Student: The target is a DUF5615 domain-containing protein from Imperialibacter: MLLADENLSLSIILELRQADFSVFSIFDESRGVSDEEVIRLATQKSASIVTEDKDFGELVFAHQIKDCSVILLRYNSEEEKEQVTKRLLHFLFGNYPFRQTIFATISSKKTRITII

The starting minibinder is: SPLSLRRMREIAREAGGDSIKAYFMLKAAFEELLKARGLKPSKEQMERLFAVMRRSAHEPDFDARAMARGLTEVLRSDPKTRGQAGALALALDQ

Predicted starting complex, target first:
Amino acid sequence: MLLADENLSLSIILELRQADFSVFSIFDESRGVSDEEVIRLATQKSASIVTEDKDFGELVFAHQIKDCSVILLRYNSEEEKEQVTKRLLHFLFGNYPFRQTIFATISSKKTRITII
Amino acid sequence: SPLSLRRMREIAREAGGDSIKAYFMLKAAFEELLKARGLKPSKEQMERLFAVMRRSAHEPDFDARAMARGLTEVLRSDPKTRGQAGALALALDQ
């Protein structure tokens, strides 16, 4: 299962669901929860988080939260968003479900993966 | 056209390295095969079958026999559908 945080674009959620990923949407189900609560919920559901919120990098690396995988999407325009969505699908097709807990950053130009 | 080893290889060529396009072509062909053979996997099995097809579509030149084995194994691993796994394997081998 993937878990979309509150701020993840609806178009990205729809693309994931069209590719037959199971997606739990925080916006639809649990609005207003903190990032720590998002991690707790993802861990409970055995879900991987998909987010646009850079603060998840701090939670994972500075606060050593390693309970679930996190995919951080980074884009600054609608064109980049389309490219990032394609890269996200390509990444998930090859790697999901994850065998290890990871933190991934996906931009229009590259994908970085850290095992945590 | 229902999914088969030949159809898998056609899809690989037609998709031209586009993983997303390949996945949707594989899914459509596989759903045709299920319908033609009266096979009805559970929701959980369908999720596993989709994962096999996504992983195969990720490779631009995917191994059709490996994909066929992966799909068949989803049915074989569940006692309720194990008896149908051989029929699926034979249908794919065309």
């Amino acid at each position: 299962m993937l878990l979309a945080d509150e701020n993840l674009s609806l178009s990205i959620i729809l693309e994931l669901r069209q590719a037959d990923f199971s997606v739990f949407s925080i916006f639809d189900e649990s609005r207003g929860v903190s990032d720590e609560e998002v991690i707790r919920l993802a861990t409970q559901k055995s879900a991987s988080i998909v987010t646009e919120d850079k603060d998840f990098g701090e939670l994972v690396f500075a606060h050593q939260i390693k309970d679930c995988s996190v995919i951080l999407l980074r884009y600054n325009s609608e064109e980049e968003k389309e490219q990032v969505t394609k890269r996200l699908l390509h990444f998930l097709f090859g790697n999901y479900p994850f065998r290890q807990t990871i933190f991934a950053t996906i931009s229009s130009k590259k994908t970085r993966i850290t095992i945590i | 056209s229902p999914l088969s080893l030949r159809r898998m290889r056609e899809i690989a060529r037609e998709a031209g390295g586009d993983s997303i396009k390949a996945y949707f072509m594989l899914k459509a062909a596989f759903e045709e095969l299920l319908k033609a053979r009266g096979l009805k996997p559970s929701k959980e099995q369908m999720e596993r079958l989709f994962a096999v097809m996504r992983r195969s579509a990720h490779e631009p030149d995917f191994d059709a026999r490996a994909m066929a084995r992966g799909l068949t194994e989803v049915l074989r691993s569940d006692p309720k559908t194990r008896g149908q796994a051989g029929a699926l394997a034979l249908a794919l081998d065309q």

Tutor: All structures and binding changes here are computed rather than measured, reflecting a model's assessment of each variant's interface.

Student: Is the binder mutant Y23F with H58M an upgrade over the start?

Tutor: No, it's a large predicted downgrade, so the start remains our reference, the best design so far. Binder Y23 hydrogen-bonds to target D20 and rests against A19 and F93, while binder H58 lies against target H90, F93 and G94. The mutant has no reliable placement on the target. Losing the tyrosine hydroxyl may matter, but so may losing the histidine ring.

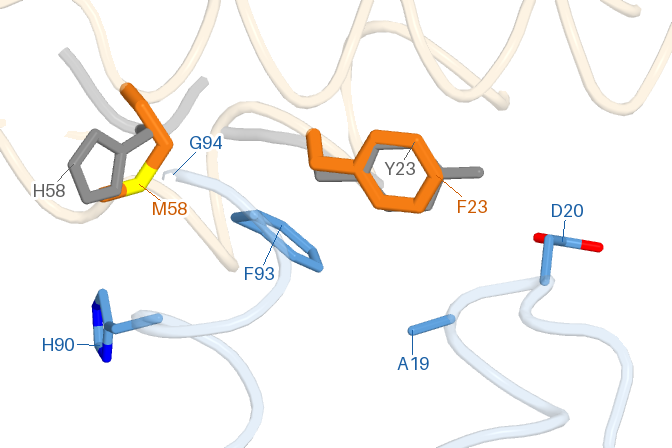
Y23F and H58M near target D20, H90 and F93, with old side chains gray, new ones orange and target residues blue. These views use one predicted model apiece and draw its polar contacts as dashes; the description keeps to bonds found in a majority of the models.

Student: Would I20Y with H58Q compromise the binder's hold?

Tutor: Yes, the predicted hold is far weaker. Binder I20, on helix 2, sits against target L89 and F93, and the mutant's binding position is uncertain. Tyrosine brings bulk and a hydroxyl to that greasy patch, while glutamine removes the ring from binder position 58. Either could be responsible.

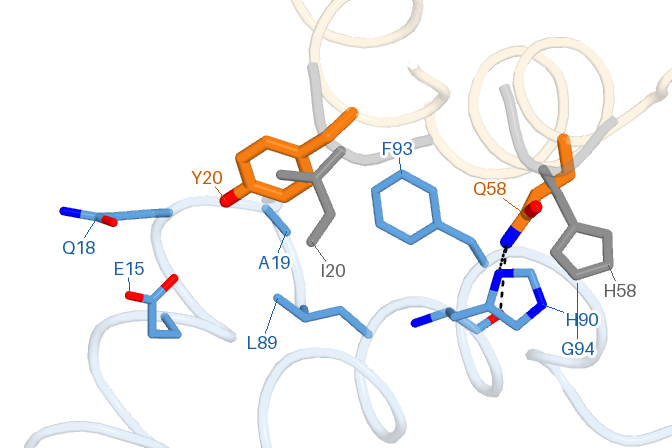
I20Y and H58Q with target L89, H90, F93 and G94.

Student: Following S19P and I20L, how does the binder compare with the reference?

Tutor: It is predicted to bind comparably, and neither substitution is kept. Binder L20 meets target L89 and F93 just as isoleucine does, which fits an exchange between similar hydrocarbons. Binder S19 only grazes target H90 and F93, whereas proline settles against F93, with no evident net benefit.

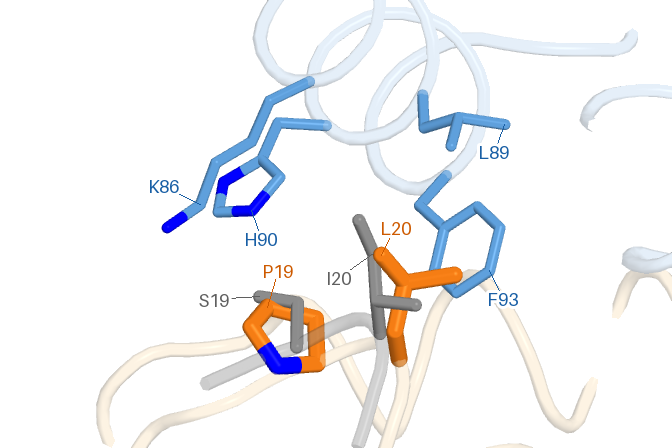
S19P and I20L with target L89, H90 and F93.

Student: Is K27S with R54Y harmful or helpful to the complex?

Tutor: Very harmful, by the prediction. Binder K27 forms a salt bridge with target D20. Binder R54, on helix 3, hydrogen-bonds to the backbone of target A19 and D20 and lies against F21 and F93. The mutant cannot be placed with confidence, plausibly because it gives up two positive groups around that acidic loop.

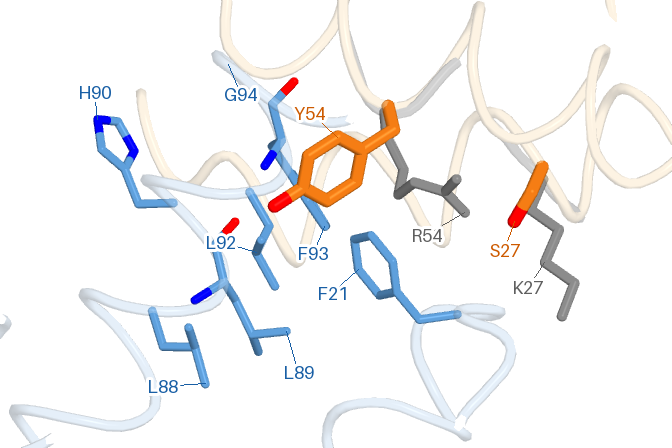
K27S and R54Y, overlaid on the reference's pose, with target F21, L89 and F93.

Student: Would you expect I20F with A51T to loosen the hold?

Tutor: No, the modelled hold tightens, and this becomes the reference. Binder F20 retains target L89 and F93 and also reaches H90, perhaps because a ring covers more of that surface. Binder A51 has no consistent contact, while T51 brushes target Y96 and P97.

Elsewhere, binder Y23 now leans on target D20, binder E47 hydrogen-bonds to target S22, and binder R55 to the backbone of target P97. The two substitutions arrive together, so neither can take the credit alone.

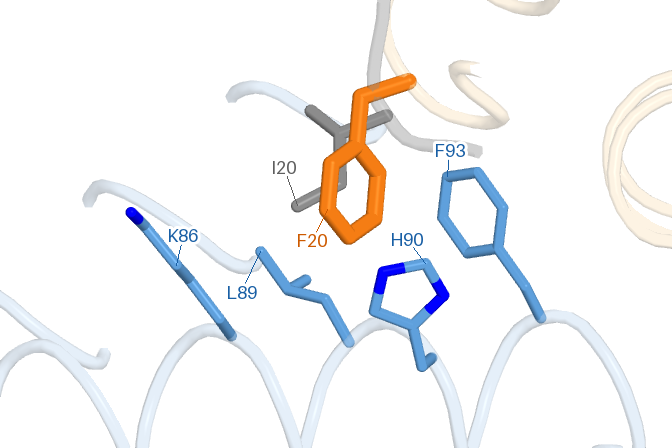
I20F with target K86, L89, H90 and F93.

Student: Is binding diminished in the mutant with F24Y and R54A?

Tutor: Yes, predicted binding is greatly diminished. Binder F24 touches target Q18 and A19, and tyrosine adds a hydroxyl there. Alanine at binder position 54 cannot supply arginine's side-chain hydrogen bonds or its long reach toward target F21 and F93. That seems the bigger loss, though no dependable complex emerges to confirm it.

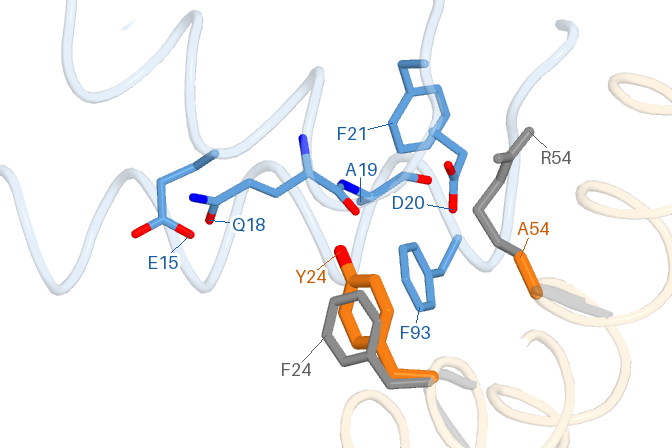
F24Y and R54A, overlaid on the reference's pose, with target Q18, A19, D20, F21 and F93.

Student: Is S19M with P41V an upgrade?

Tutor: Yes, it's a predicted upgrade, and both join the reference. Where binder S19 skims target H90 and F93, methionine packs against both. A long, flexible, nonpolar side chain plausibly suits those rings. Binder position 41 is in a loop and has no lasting target contact as proline or valine, but an indirect contribution remains possible.

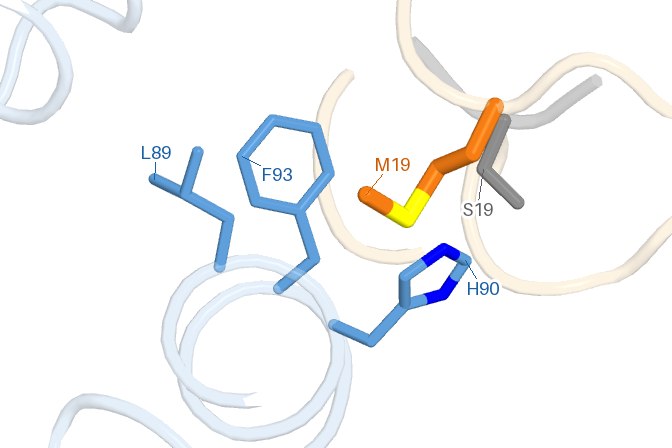
S19M with target L89, H90 and F93.

Student: Would R54M alone compromise the hold?

Tutor: Yes, severely, according to the prediction. In this reference, binder R54 hydrogen-bonds to the backbone of target A19 and rests on F21 and F93. Methionine is long and can pack, but it has no charge or side-chain hydrogen-bond donor, and the mutant finds no convincing position. With just one substitution, this suggests that arginine's polar tip matters.

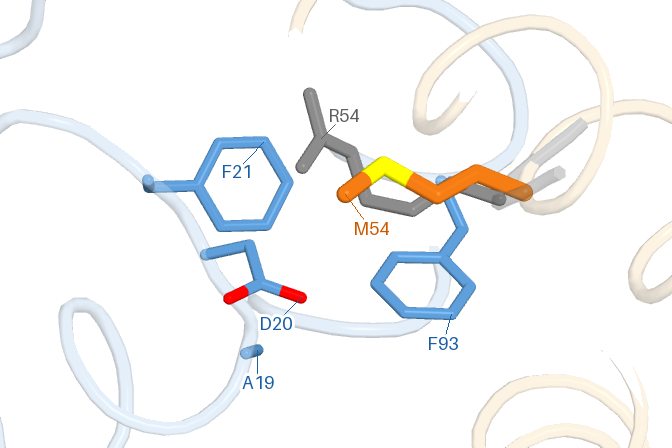
R54M with target A19, D20, F21 and F93.

Student: Following F20I and K27S, how does binding compare?

Tutor: It is predicted to be far worse than in the reference. Binder F20 covers target L89 and F93, and binder K27 pairs with target D20, but the mutant's contacts are unresolved. The starting design docks with isoleucine at position 20, so I suspect the lost salt bridge, although this pair doesn't isolate it.

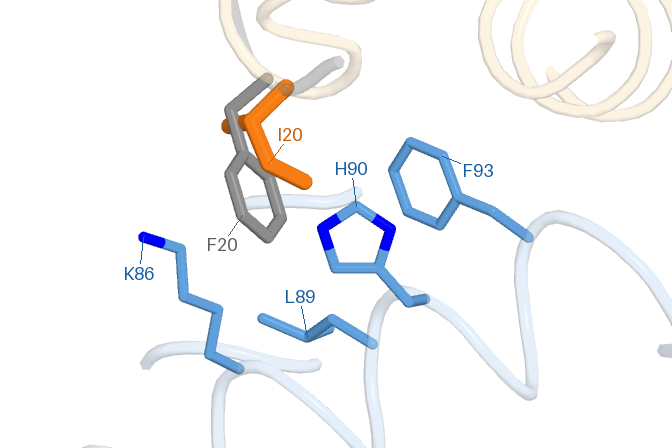
F20I, overlaid on the reference's pose, with target L89, H90 and F93.

Student: Is F50V with R54N harmful or helpful?

Tutor: The prediction is that it's very harmful. Binder F50 lies against target D20, one helical turn from binder R54, and no trustworthy arrangement survives shortening both. Valine offers less surface. Asparagine can donate hydrogen bonds, but may be too short to reach the backbone of target A19.

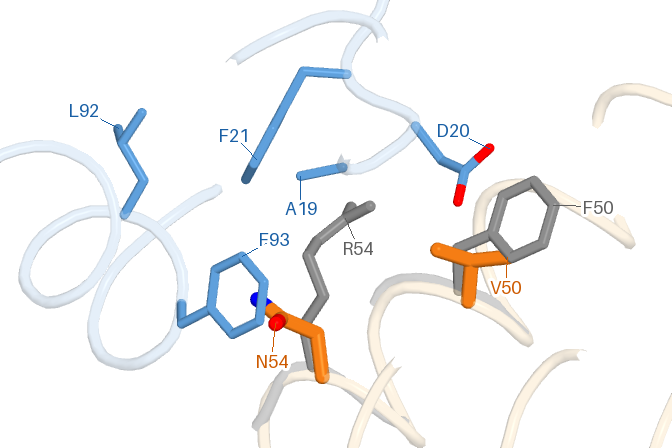
F50V and R54N, overlaid on the reference's pose, with target A19, D20, F21 and F93.

Student: Would you expect R54T to loosen the hold?

Tutor: Yes, the modelled hold loosens greatly, leaving no clear docking position. Threonine is short and branched, so it probably cannot span the backbone of target A19 and the rings of F21 and F93 as arginine does. Being polar appears not to be enough here.

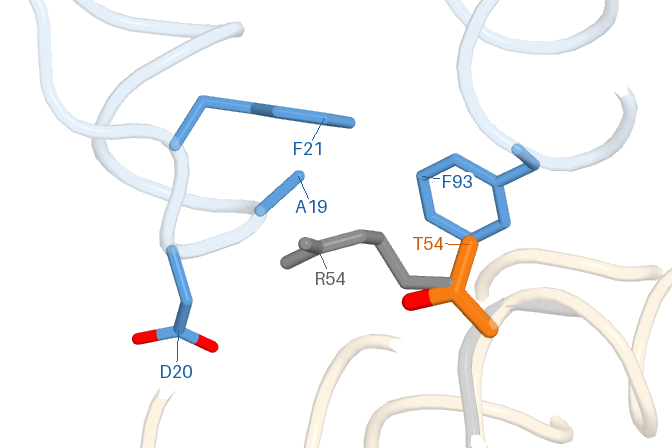
R54T, overlaid on the reference's pose, with target A19, D20, F21 and F93.

Student: Is binding diminished with R54Y and H58L?

Tutor: Yes, computed binding falls sharply. Binder H58 here hydrogen-bonds to the backbone of target H90 and touches F93 and G94. Leucine's side chain cannot make that bond, and a rigid, neutral tyrosine is probably a poor stand-in for binder R54. The mutant's placement is too uncertain to describe new contacts.

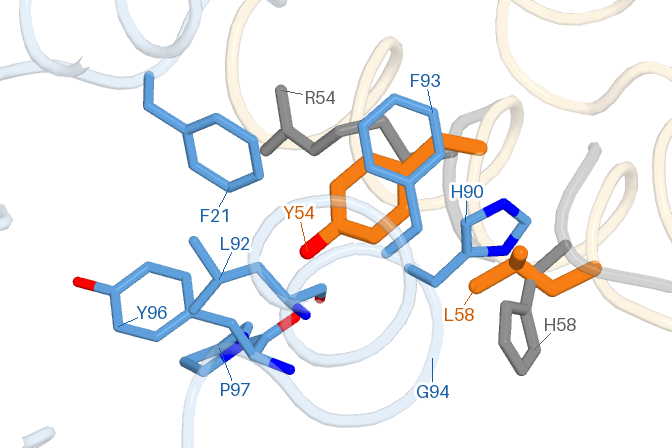
R54Y and H58L, overlaid on the reference's pose, with target F21, H90, F93 and G94.

Student: Is R55L with H58D an upgrade?

Tutor: No, it's a large predicted downgrade. Binder R55 hydrogen-bonds to the backbone of target Y96 and P97, whereas leucine only grazes F93, G94 and Y96. Binder D58 still meets target F93 and G94 but loses histidine's bond to the H90 backbone. Binder F20 gains contact with target H90, apparently without compensating. Both replacements lack side-chain donors, which may explain the decline.

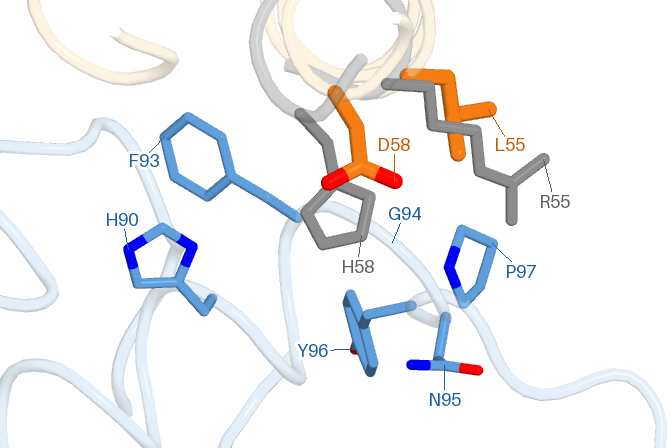
R55L and H58D with target H90, F93, G94, Y96 and P97.

Student: Would M19V with R54L compromise the hold?

Tutor: Yes, it is expected to weaken badly, and no credible complex forms in the model. Valine has less reach than binder M19 toward target H90 and F93, and leucine lacks the hydrogen-bonding tip of binder R54. Given the single substitutions at 54, losing arginine could suffice, so this says little about valine.

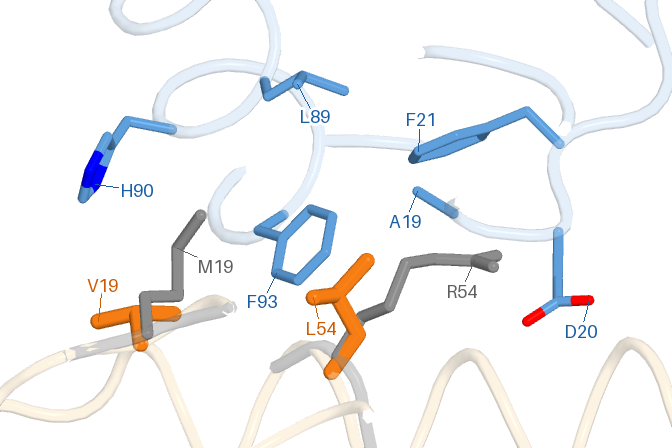
M19V and R54L, overlaid on the reference's pose, with target A19, F21, H90 and F93.

Student: Following M19Q and Y23V, how does the binder compare?

Tutor: It is predicted to bind far worse than the reference. Glutamine puts a polar amide where binder M19 meets target H90 and F93. Valine removes both the hydroxyl that binder Y23 offers target D20 and the ring it lays against F93. Either change could hurt, and the mutant has no settled position to inspect.

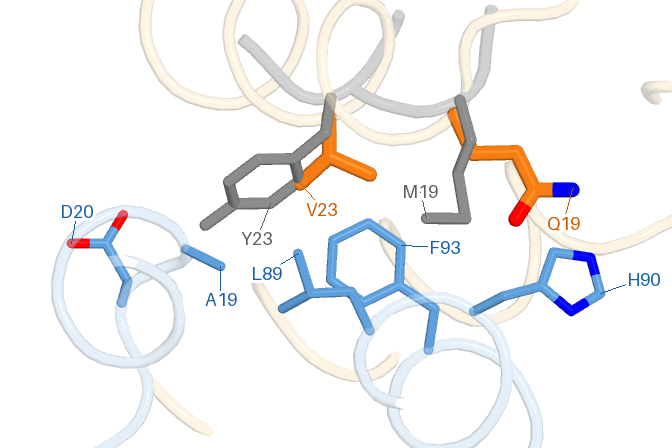
M19Q and Y23V with target D20, H90 and F93.

Student: Is L5I harmful or helpful?

Tutor: Helpful, in the prediction, and it joins the reference. Binder position 5 is on helix 1, and neither leucine nor isoleucine makes sustained contact with the target. The contacts don't explain this gain.

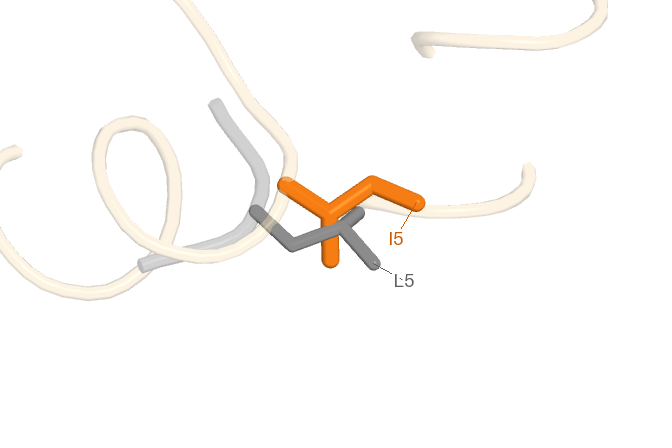
L5I, with no target residue close enough to be drawn.

Student: Would you expect E47K to loosen the hold?

Tutor: No, the predicted hold is about the same, so the reference keeps glutamate. Binder E47, on helix 3, hydrogen-bonds to target S22, while lysine only brushes it. Tolerating both a lost bond and a reversed charge suggests that this contact contributes little.

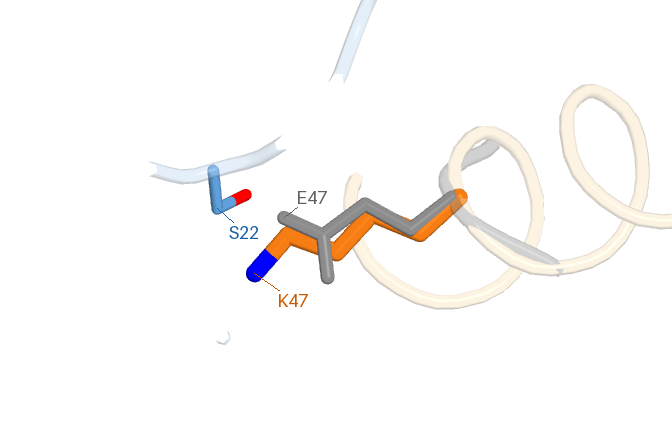
E47K with target S22.

Student: Which design is best overall?

Tutor: The one carrying L5I, S19M, I20F, P41V and A51T. It is predicted to bind far better than the start, with a confidently modelled interface. Its sequence is: SPLSIRRMREIAREAGGDMFKAYFMLKAAFEELLKARGLKVSKEQMERLFTVMRRSAHEPDFDARAMARGLTEVLRSDPKTRGQAGALALALDQ

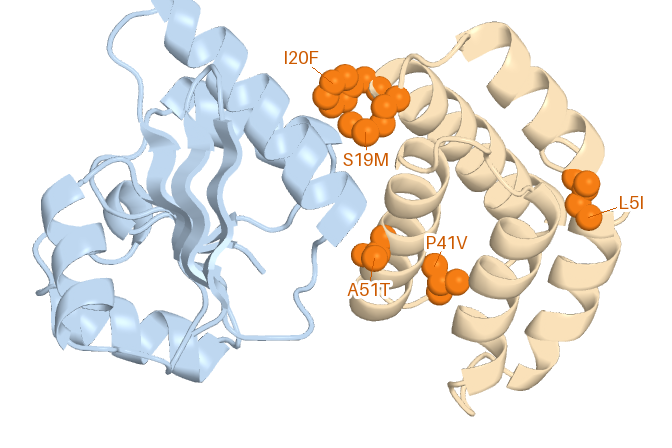
The whole final complex, with the target pale blue, the binder pale orange and side chains that differ from the start as orange spheres.

Student: What does this target want from a binder?

Tutor: The predictions favor nonpolar cover over target L89, H90 and F93, supplied by binder M19 and F20, though each arrives alongside another substitution. Around target D20, they favor a hydrogen-bonding aromatic at binder Y23 and a positive charge at K27, with the rings of binder F50 and F24 against target D20 and Q18 respectively.

On helix 3, they favor side chains that donate hydrogen bonds to the target's backbone. The clearest case is binder R54, which combines length, charge and donors: every mutant replacing it fares far worse, including the single substitutions. Binder R55 and H58 also look worth keeping, although, as with Y23 and K27, the evidence comes from paired changes. Binder position 47 seems more forgiving. Above all, the predictions argue against trading away the polar contacts around target D20 and F93 for shorter or purely greasy side chains.